Interviewer: The target is FAD synthase: MEDSRARVMVFGTFDLLHKGHLNFLSHARRYGELFVVVARDETVRDVKGITPVHDENRRLLEIEKSGLADHVLLGNHDDKFRVIEQVRPDLICLGYDQSSFTSNLEGELKRRGLKTRVIRLKPYMPHIYKSRYVRGRIGNQSLKSARPQP

The starting minibinder is: MSPEAALRLVRAVEARRRGRRARLTGWNLIDTPRRGTPRYLLILSFASADGARVYQLPLSPAETRRFLRAARRVRRRGVAEVELNGVRIRLERR

Predicted starting complex, target first:
Amino acid sequence: MEDSRARVMVFGTFDLLHKGHLNFLSHARRYGELFVVVARDETVRDVKGITPVHDENRRLLEIEKSGLADHVLLGNHDDKFRVIEQVRPDLICLGYDQSSFTSNLEGELKRRGLKTRVIRLKPYMPHIYKSRYVRGRIGNQSLKSARPQP
Amino acid sequence: MSPEAALRLVRAVEARRRGRRARLTGWNLIDTPRRGTPRYLLILSFASADGARVYQLPLSPAETRRFLRAARRVRRRGVAEVELNGVRIRLERR
């Protein structure tokens, strides 16, 4: 019989790769062949209003080094669904905090004739693994709070 | 021979674009068929003096044929070059 694993796709900026990112990828890869889509620098600036610490090429390379992904690729700023149409994943796994990218995701998948299912993975220890908190991001933290935001 | 089979025979070891050379640290091929027509996405990762670089190359049918010709040349000669999307890639026997 033809043996093909389900195609699983995840999206993210993945700046300053940390244990929270790695746990998310580890969970997602349990569902099949893992395709990690790294956001373009321009996409991050337009959506989040910031410039990542590492550029898109470096962020992709760090995911490759983790060994957790079967494929790592860059997204498309102009049409965020192009990579989805190219790969035709069976499943998209969303992180706990990915609301802005995902507005109307299921509707747009249907409009484009994609049968991709969408699930949201629970955060692994969200109070510790937010990227800016774990990587020692310099910011206004005059008092260290007991709990970072997810 | 399919592009996937060719990748098992050769490895991409160096890429050059606009005169800059870099050794590859990784590469990957993704099957991305469209309307029943075979399509491929080739991803080349490398480090250079200027930092990390990635080329993400959707291959046309013509580019796929060029890649396969280069892979056959590697079988005979141990090394070949191919240009895909303006990136010149050096291939060697695995």

Designer: All structures and binding outcomes here are computed predictions, not measurements.

Interviewer: The first round is L41A/V54L. On the binder's strands, L41 grazes target L73 and Q86, while V54 rests against target N57 and L60, with a backbone hydrogen bond to N57. Does the pair compromise binding?

Designer: Yes, predicted binding falls sharply, so the start remains the working design. No reliable binding arrangement emerges, and this round cannot separate the two edits.

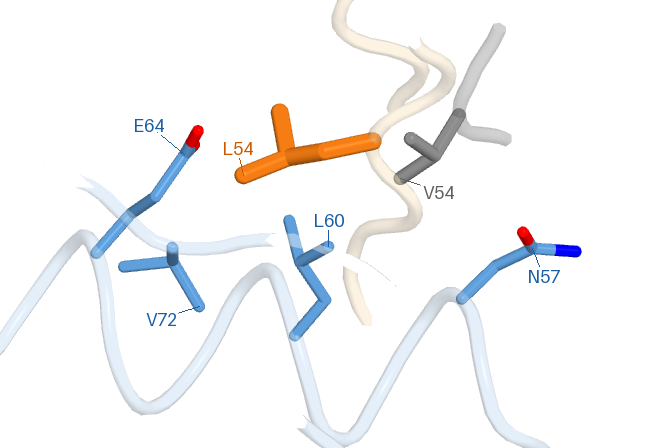
V54L overlaid on the earlier pose, with the old side chain gray, the new one orange, and target N57, L60, E64 and V72 blue. Only one of the repeated predictions is pictured each time, with dashes for its possible hydrogen bonds; the description keeps to bonds found in a majority of the models.

Interviewer: Does L41T alone, replacing that same lightly touching leucine, leave binding unchanged?

Designer: No, modelled binding goes far down, and the binder cannot be placed with confidence. Threonine is shorter and more polar, so it may remove hydrophobic support around the interface.

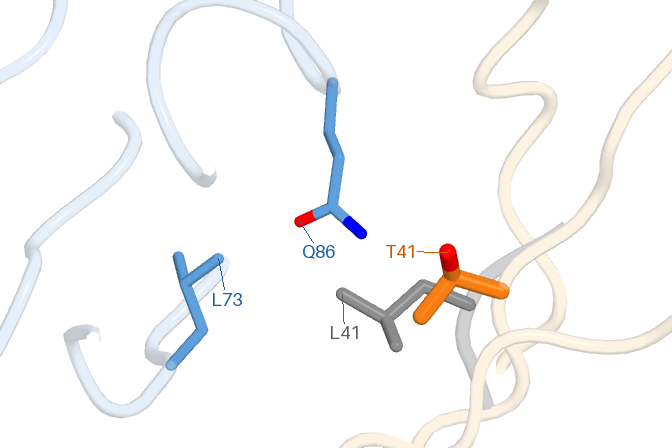
L41T overlaid on the earlier pose, beside target L73 and Q86.

Interviewer: True or false: with the larger L41Y, the binder no longer binds as well as the working design.

Designer: True, it is predicted to bind far less well, again without a dependable pose. Smaller and larger replacements both fare badly, suggesting that leucine's shape matters, though its faint target contacts don't explain so large a loss.

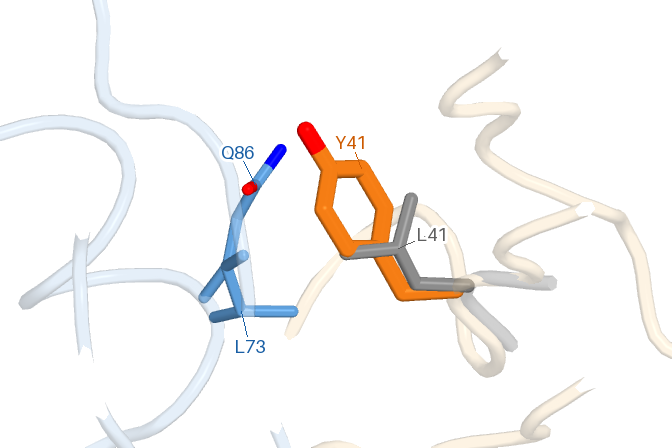
L41Y with target L73 and Q86.

Interviewer: V54T changes only the valine lying against target N57 and L60. Does it compromise binding?

Designer: Yes, computed binding is weaker, and the new contacts are uncertain. Threonine has nearly valine's shape but trades a methyl for a hydroxyl, which probably suits the greasy target L60 less well.

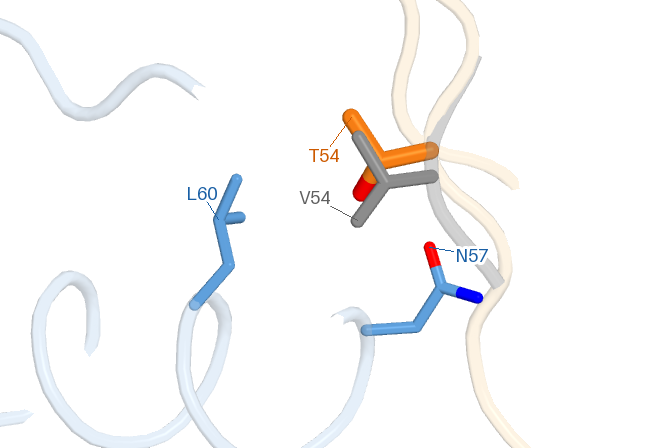
V54T with target N57 and L60.

Interviewer: Binder T32 sits in a loop against target Q86. Does T32Y leave binding unchanged?

Designer: No, predicted binding goes down, with no trustworthy placement. The ring may be too bulky for this spot. The working design is still the starting sequence.

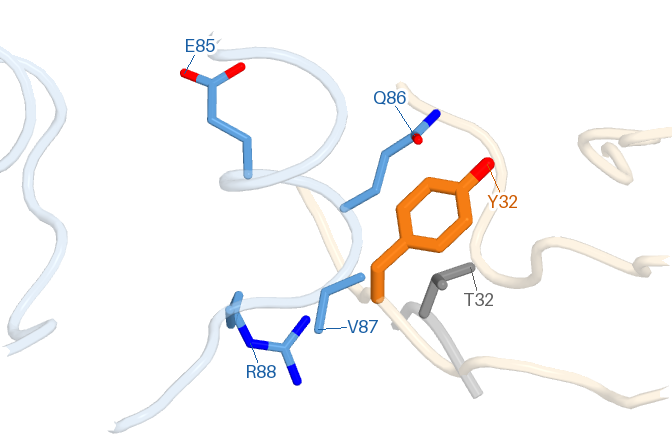
T32Y with target E85, Q86, V87 and R88.

Interviewer: N28, on the binder's second strand, leans on target H71 and hydrogen-bonds to it. True or false: N28S binds less well.

Designer: False, it is predicted to bind far better, and N28S joins the working design. Serine only brushes H71, so the gain comes despite a lost hydrogen bond. Perhaps the shorter side chain lets the surrounding strand settle more comfortably against the target.

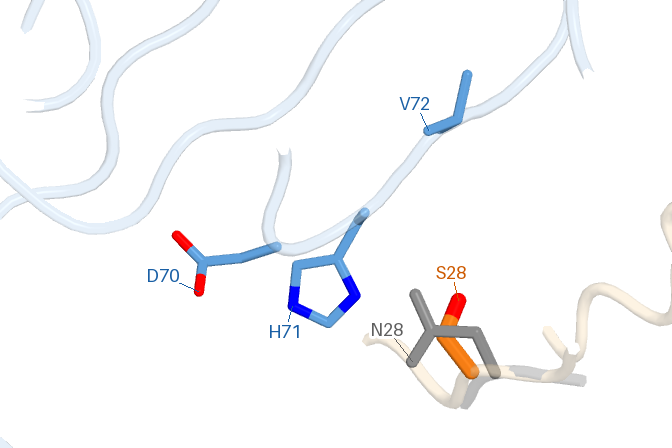
N28S with target D70, H71 and V72.

Interviewer: On the same strand, I30 nestles against target F35, H71 and L73. Does I30L compromise binding relative to the new working design?

Designer: Yes, severely in the prediction, which yields no convincing pose. Both residues are hydrophobic and equal in size, but isoleucine branches nearer the backbone. That generally favors strands and may also fit this patch better.

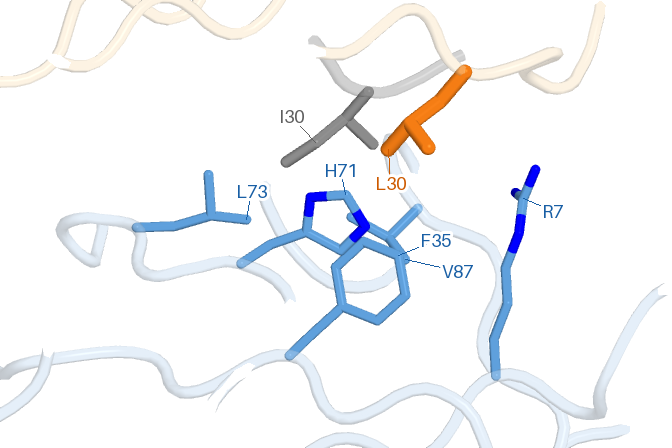
I30L with target R7, F35, H71, L73 and V87.

Interviewer: Does E4R/W27M leave binding unchanged?

Designer: Beforehand, E4 in the binder's first helix has no lasting target contact, and W27 on its second strand just skims target E64. With the pair, modelled binding goes up, so both edits are carried forward. M27 makes no consistent contact, and R4 lies near target R7, another positive charge. Those contacts don't explain the gain, and neither edit can take the credit alone.

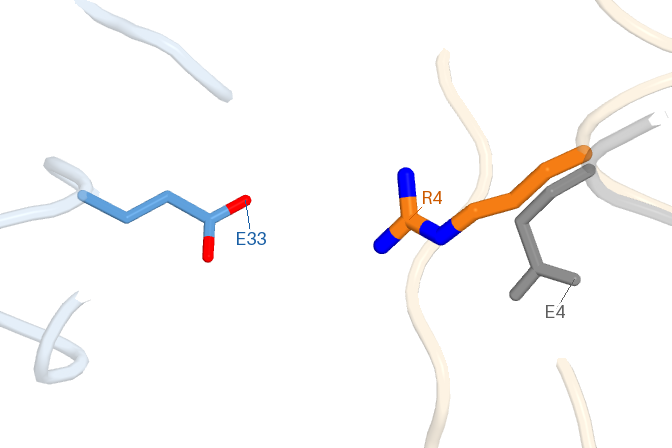
E4R with target E33.

Interviewer: Binder S45, on the third strand, hydrogen-bonds to target E64, and V54 now touches target N57, L60 and L74. True or false: S45H/V54Y binds less well than the working design.

Designer: True, expected binding is far weaker. H45 keeps the bond to E64. Y54 contacts target L60 and L74, makes a backbone hydrogen bond to N57, and bonds to the backbone of V72. But the binder shifts: its I30 gains contact with target L73, its R4 leaves target R7, and its T25 loses both contact with target L61 and a hydrogen bond to E64. The larger side chains may win local contacts at the expense of the overall fit.

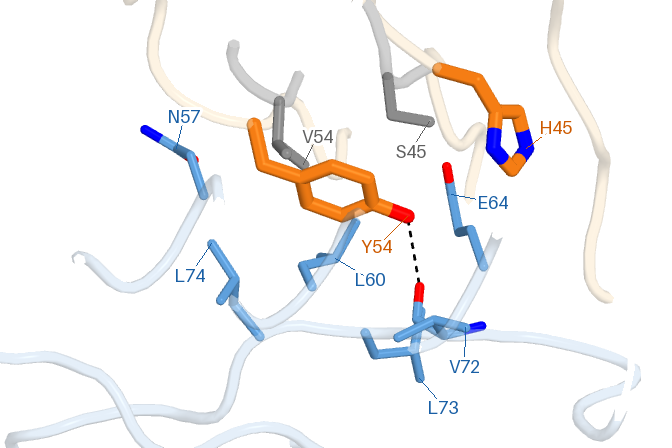
S45H/V54Y with target N57, L60, E64, V72, L73 and L74.

Interviewer: Q56, on the binder's fourth strand, lies against target L73 and L74 and hydrogen-bonds to the L74 backbone. Does Q56R compromise binding?

Designer: Yes, the predicted loss is large, and the binder's position becomes uncertain. Glutamine's neutral amide can both donate and accept hydrogen bonds, which suits an exposed backbone. Arginine is longer and charged, and probably cannot reproduce that fit.

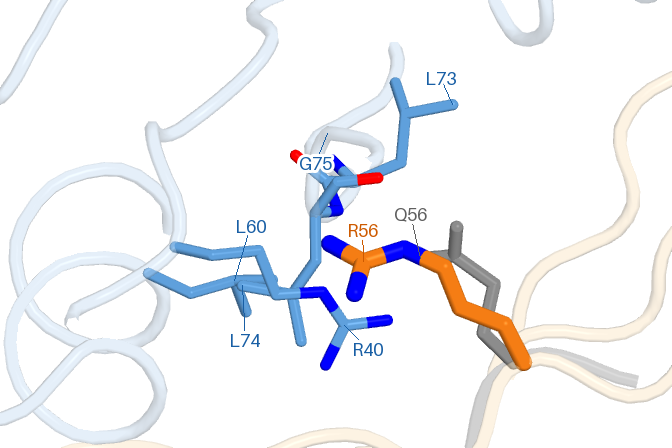
Q56R overlaid on the earlier pose, beside target R40, L60, L73, L74 and G75.

Interviewer: T32H/S45F changes the loop residue touching target Q86 and the serine bonded to target E64. Does it leave binding unchanged?

Designer: No, computed binding drops steeply, leaving no reliable contacts to inspect. Phenylalanine cannot replace serine's hydrogen bond, and histidine may crowd the loop, but their separate effects are unknown.

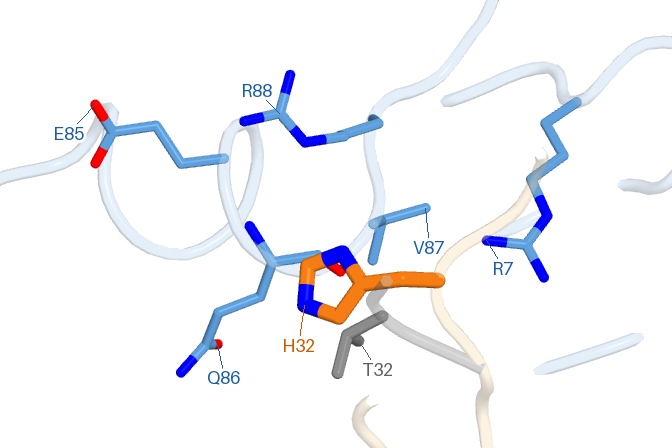
T32H with target R7, E85, Q86, V87 and R88.

Interviewer: R4A removes the binder's positive charge near target R7. True or false: it binds less well than the working design.

Designer: False, it is predicted to bind about as well. Alanine has no persistent target contact, and the tie suggests arginine contributes little here. The working design keeps R4.

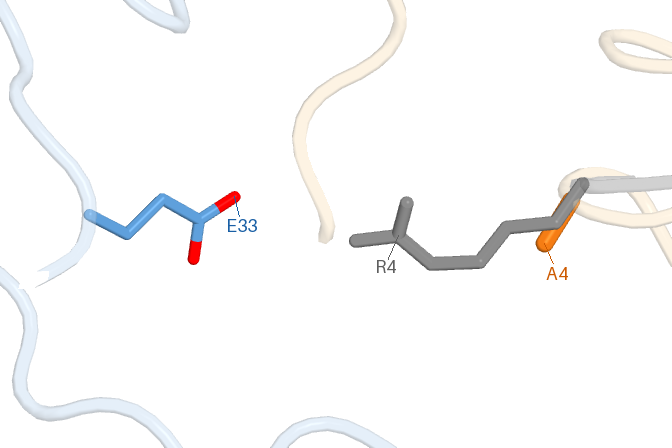
R4A with target E33.

Interviewer: Does R4K, which keeps that charge on a different side chain, compromise binding?

Designer: No, it roughly matches the working design in the prediction, and R4 stays. Lysine also finds no regular partner on the target. With three residues performing alike, this position appears tolerant.

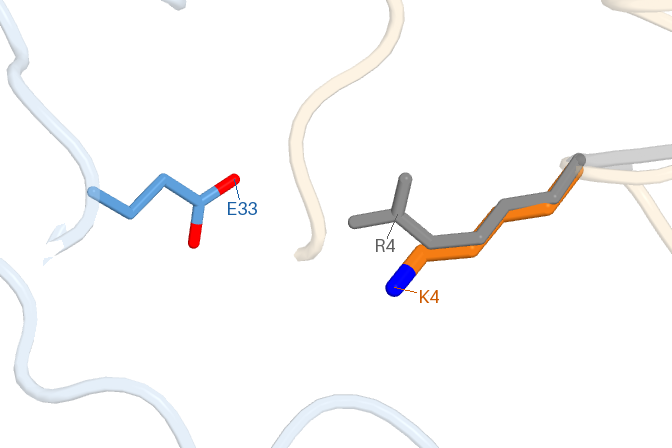
R4K with target E33.

Interviewer: Binder L29, on the second strand, only grazes target H71. Does L29A leave binding unchanged?

Designer: No, predicted binding goes down. Alanine still grazes H71, and contacts even appear elsewhere: binder I30 meets target L73, while binder R4 and D31 form salt bridges with target E33 and R7, respectively. These don't explain the decline. Leucine may help support the binder's own fold.

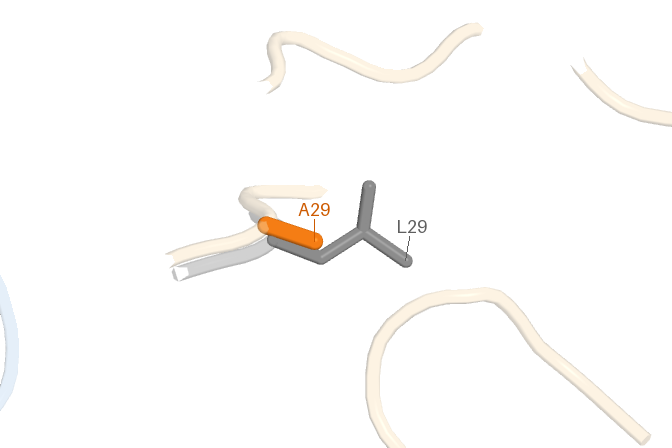
L29A, with no target residue near enough to be drawn.

Interviewer: Binder A52, on the fourth strand, touches target N57 and L61, with a backbone hydrogen bond to N57, and S45 bonds to target E64. True or false: S45V/A52E binds less well.

Designer: True, modelled binding is weaker. V45 trades the hydrogen bond for contact with target L60 and L61. E52 keeps alanine's contacts and adds target R58, but sits near the negative target D55. Binder T25 again loses L61 and E64. Charge repulsion or the lost hydrogen bonds could be responsible, so neither edit can be singled out.

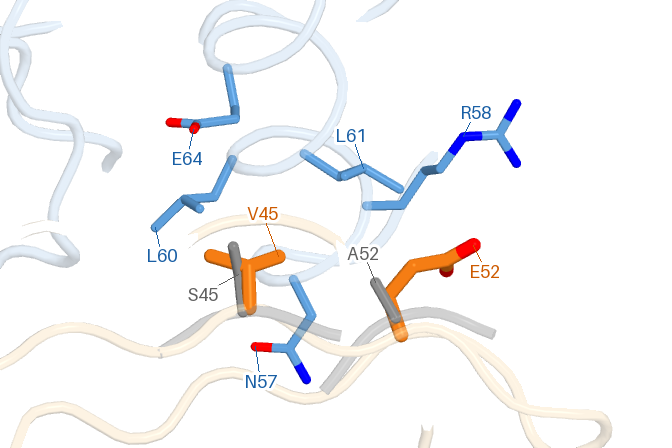
S45V/A52E with target N57, R58, L60, L61 and E64.

Interviewer: Which design comes out best overall?

Designer: The one carrying E4R/W27M/N28S, which has a confidently modelled interface and is predicted to bind far better than the start: MSPRAALRLVRAVEARRRGRRARLTGMSLIDTPRRGTPRYLLILSFASADGARVYQLPLSPAETRRFLRAARRVRRRGVAEVELNGVRIRLERR

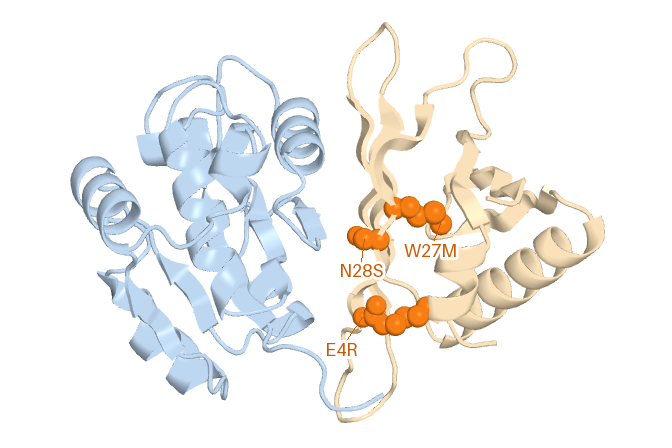
The final complex, with the target pale blue, the binder pale orange, and the E4R/W27M/N28S side chains as orange spheres.

Interviewer: What does this target want from a binder?

Designer: The predictions favor a strand surface with compact hydrophobic side chains: binder I30 against target F35 and H71, A52 against N57 and L61, and V54 against N57, L60 and L74. Binder I43 also meets target L73, though no edit tests it.

Around these, they favor modestly sized polar residues: serine over asparagine at binder position 28, T32 beside target Q86, and Q56 bonded to the target L74 backbone. Binder T25 and S45 both bond to target E64, and binder D31 makes a backbone hydrogen bond to target R7, although no round isolates their value.

They also favor keeping binder L29 and L41 despite their light contacts, while position 4 accepts arginine, lysine or alanine. They disfavor leucine at 30, threonine at 54, arginine at 56, tyrosine at 32, and the tested pairs that put rings at 45 and 54 or glutamate at 52. Extra contacts alone do not ensure better predicted binding.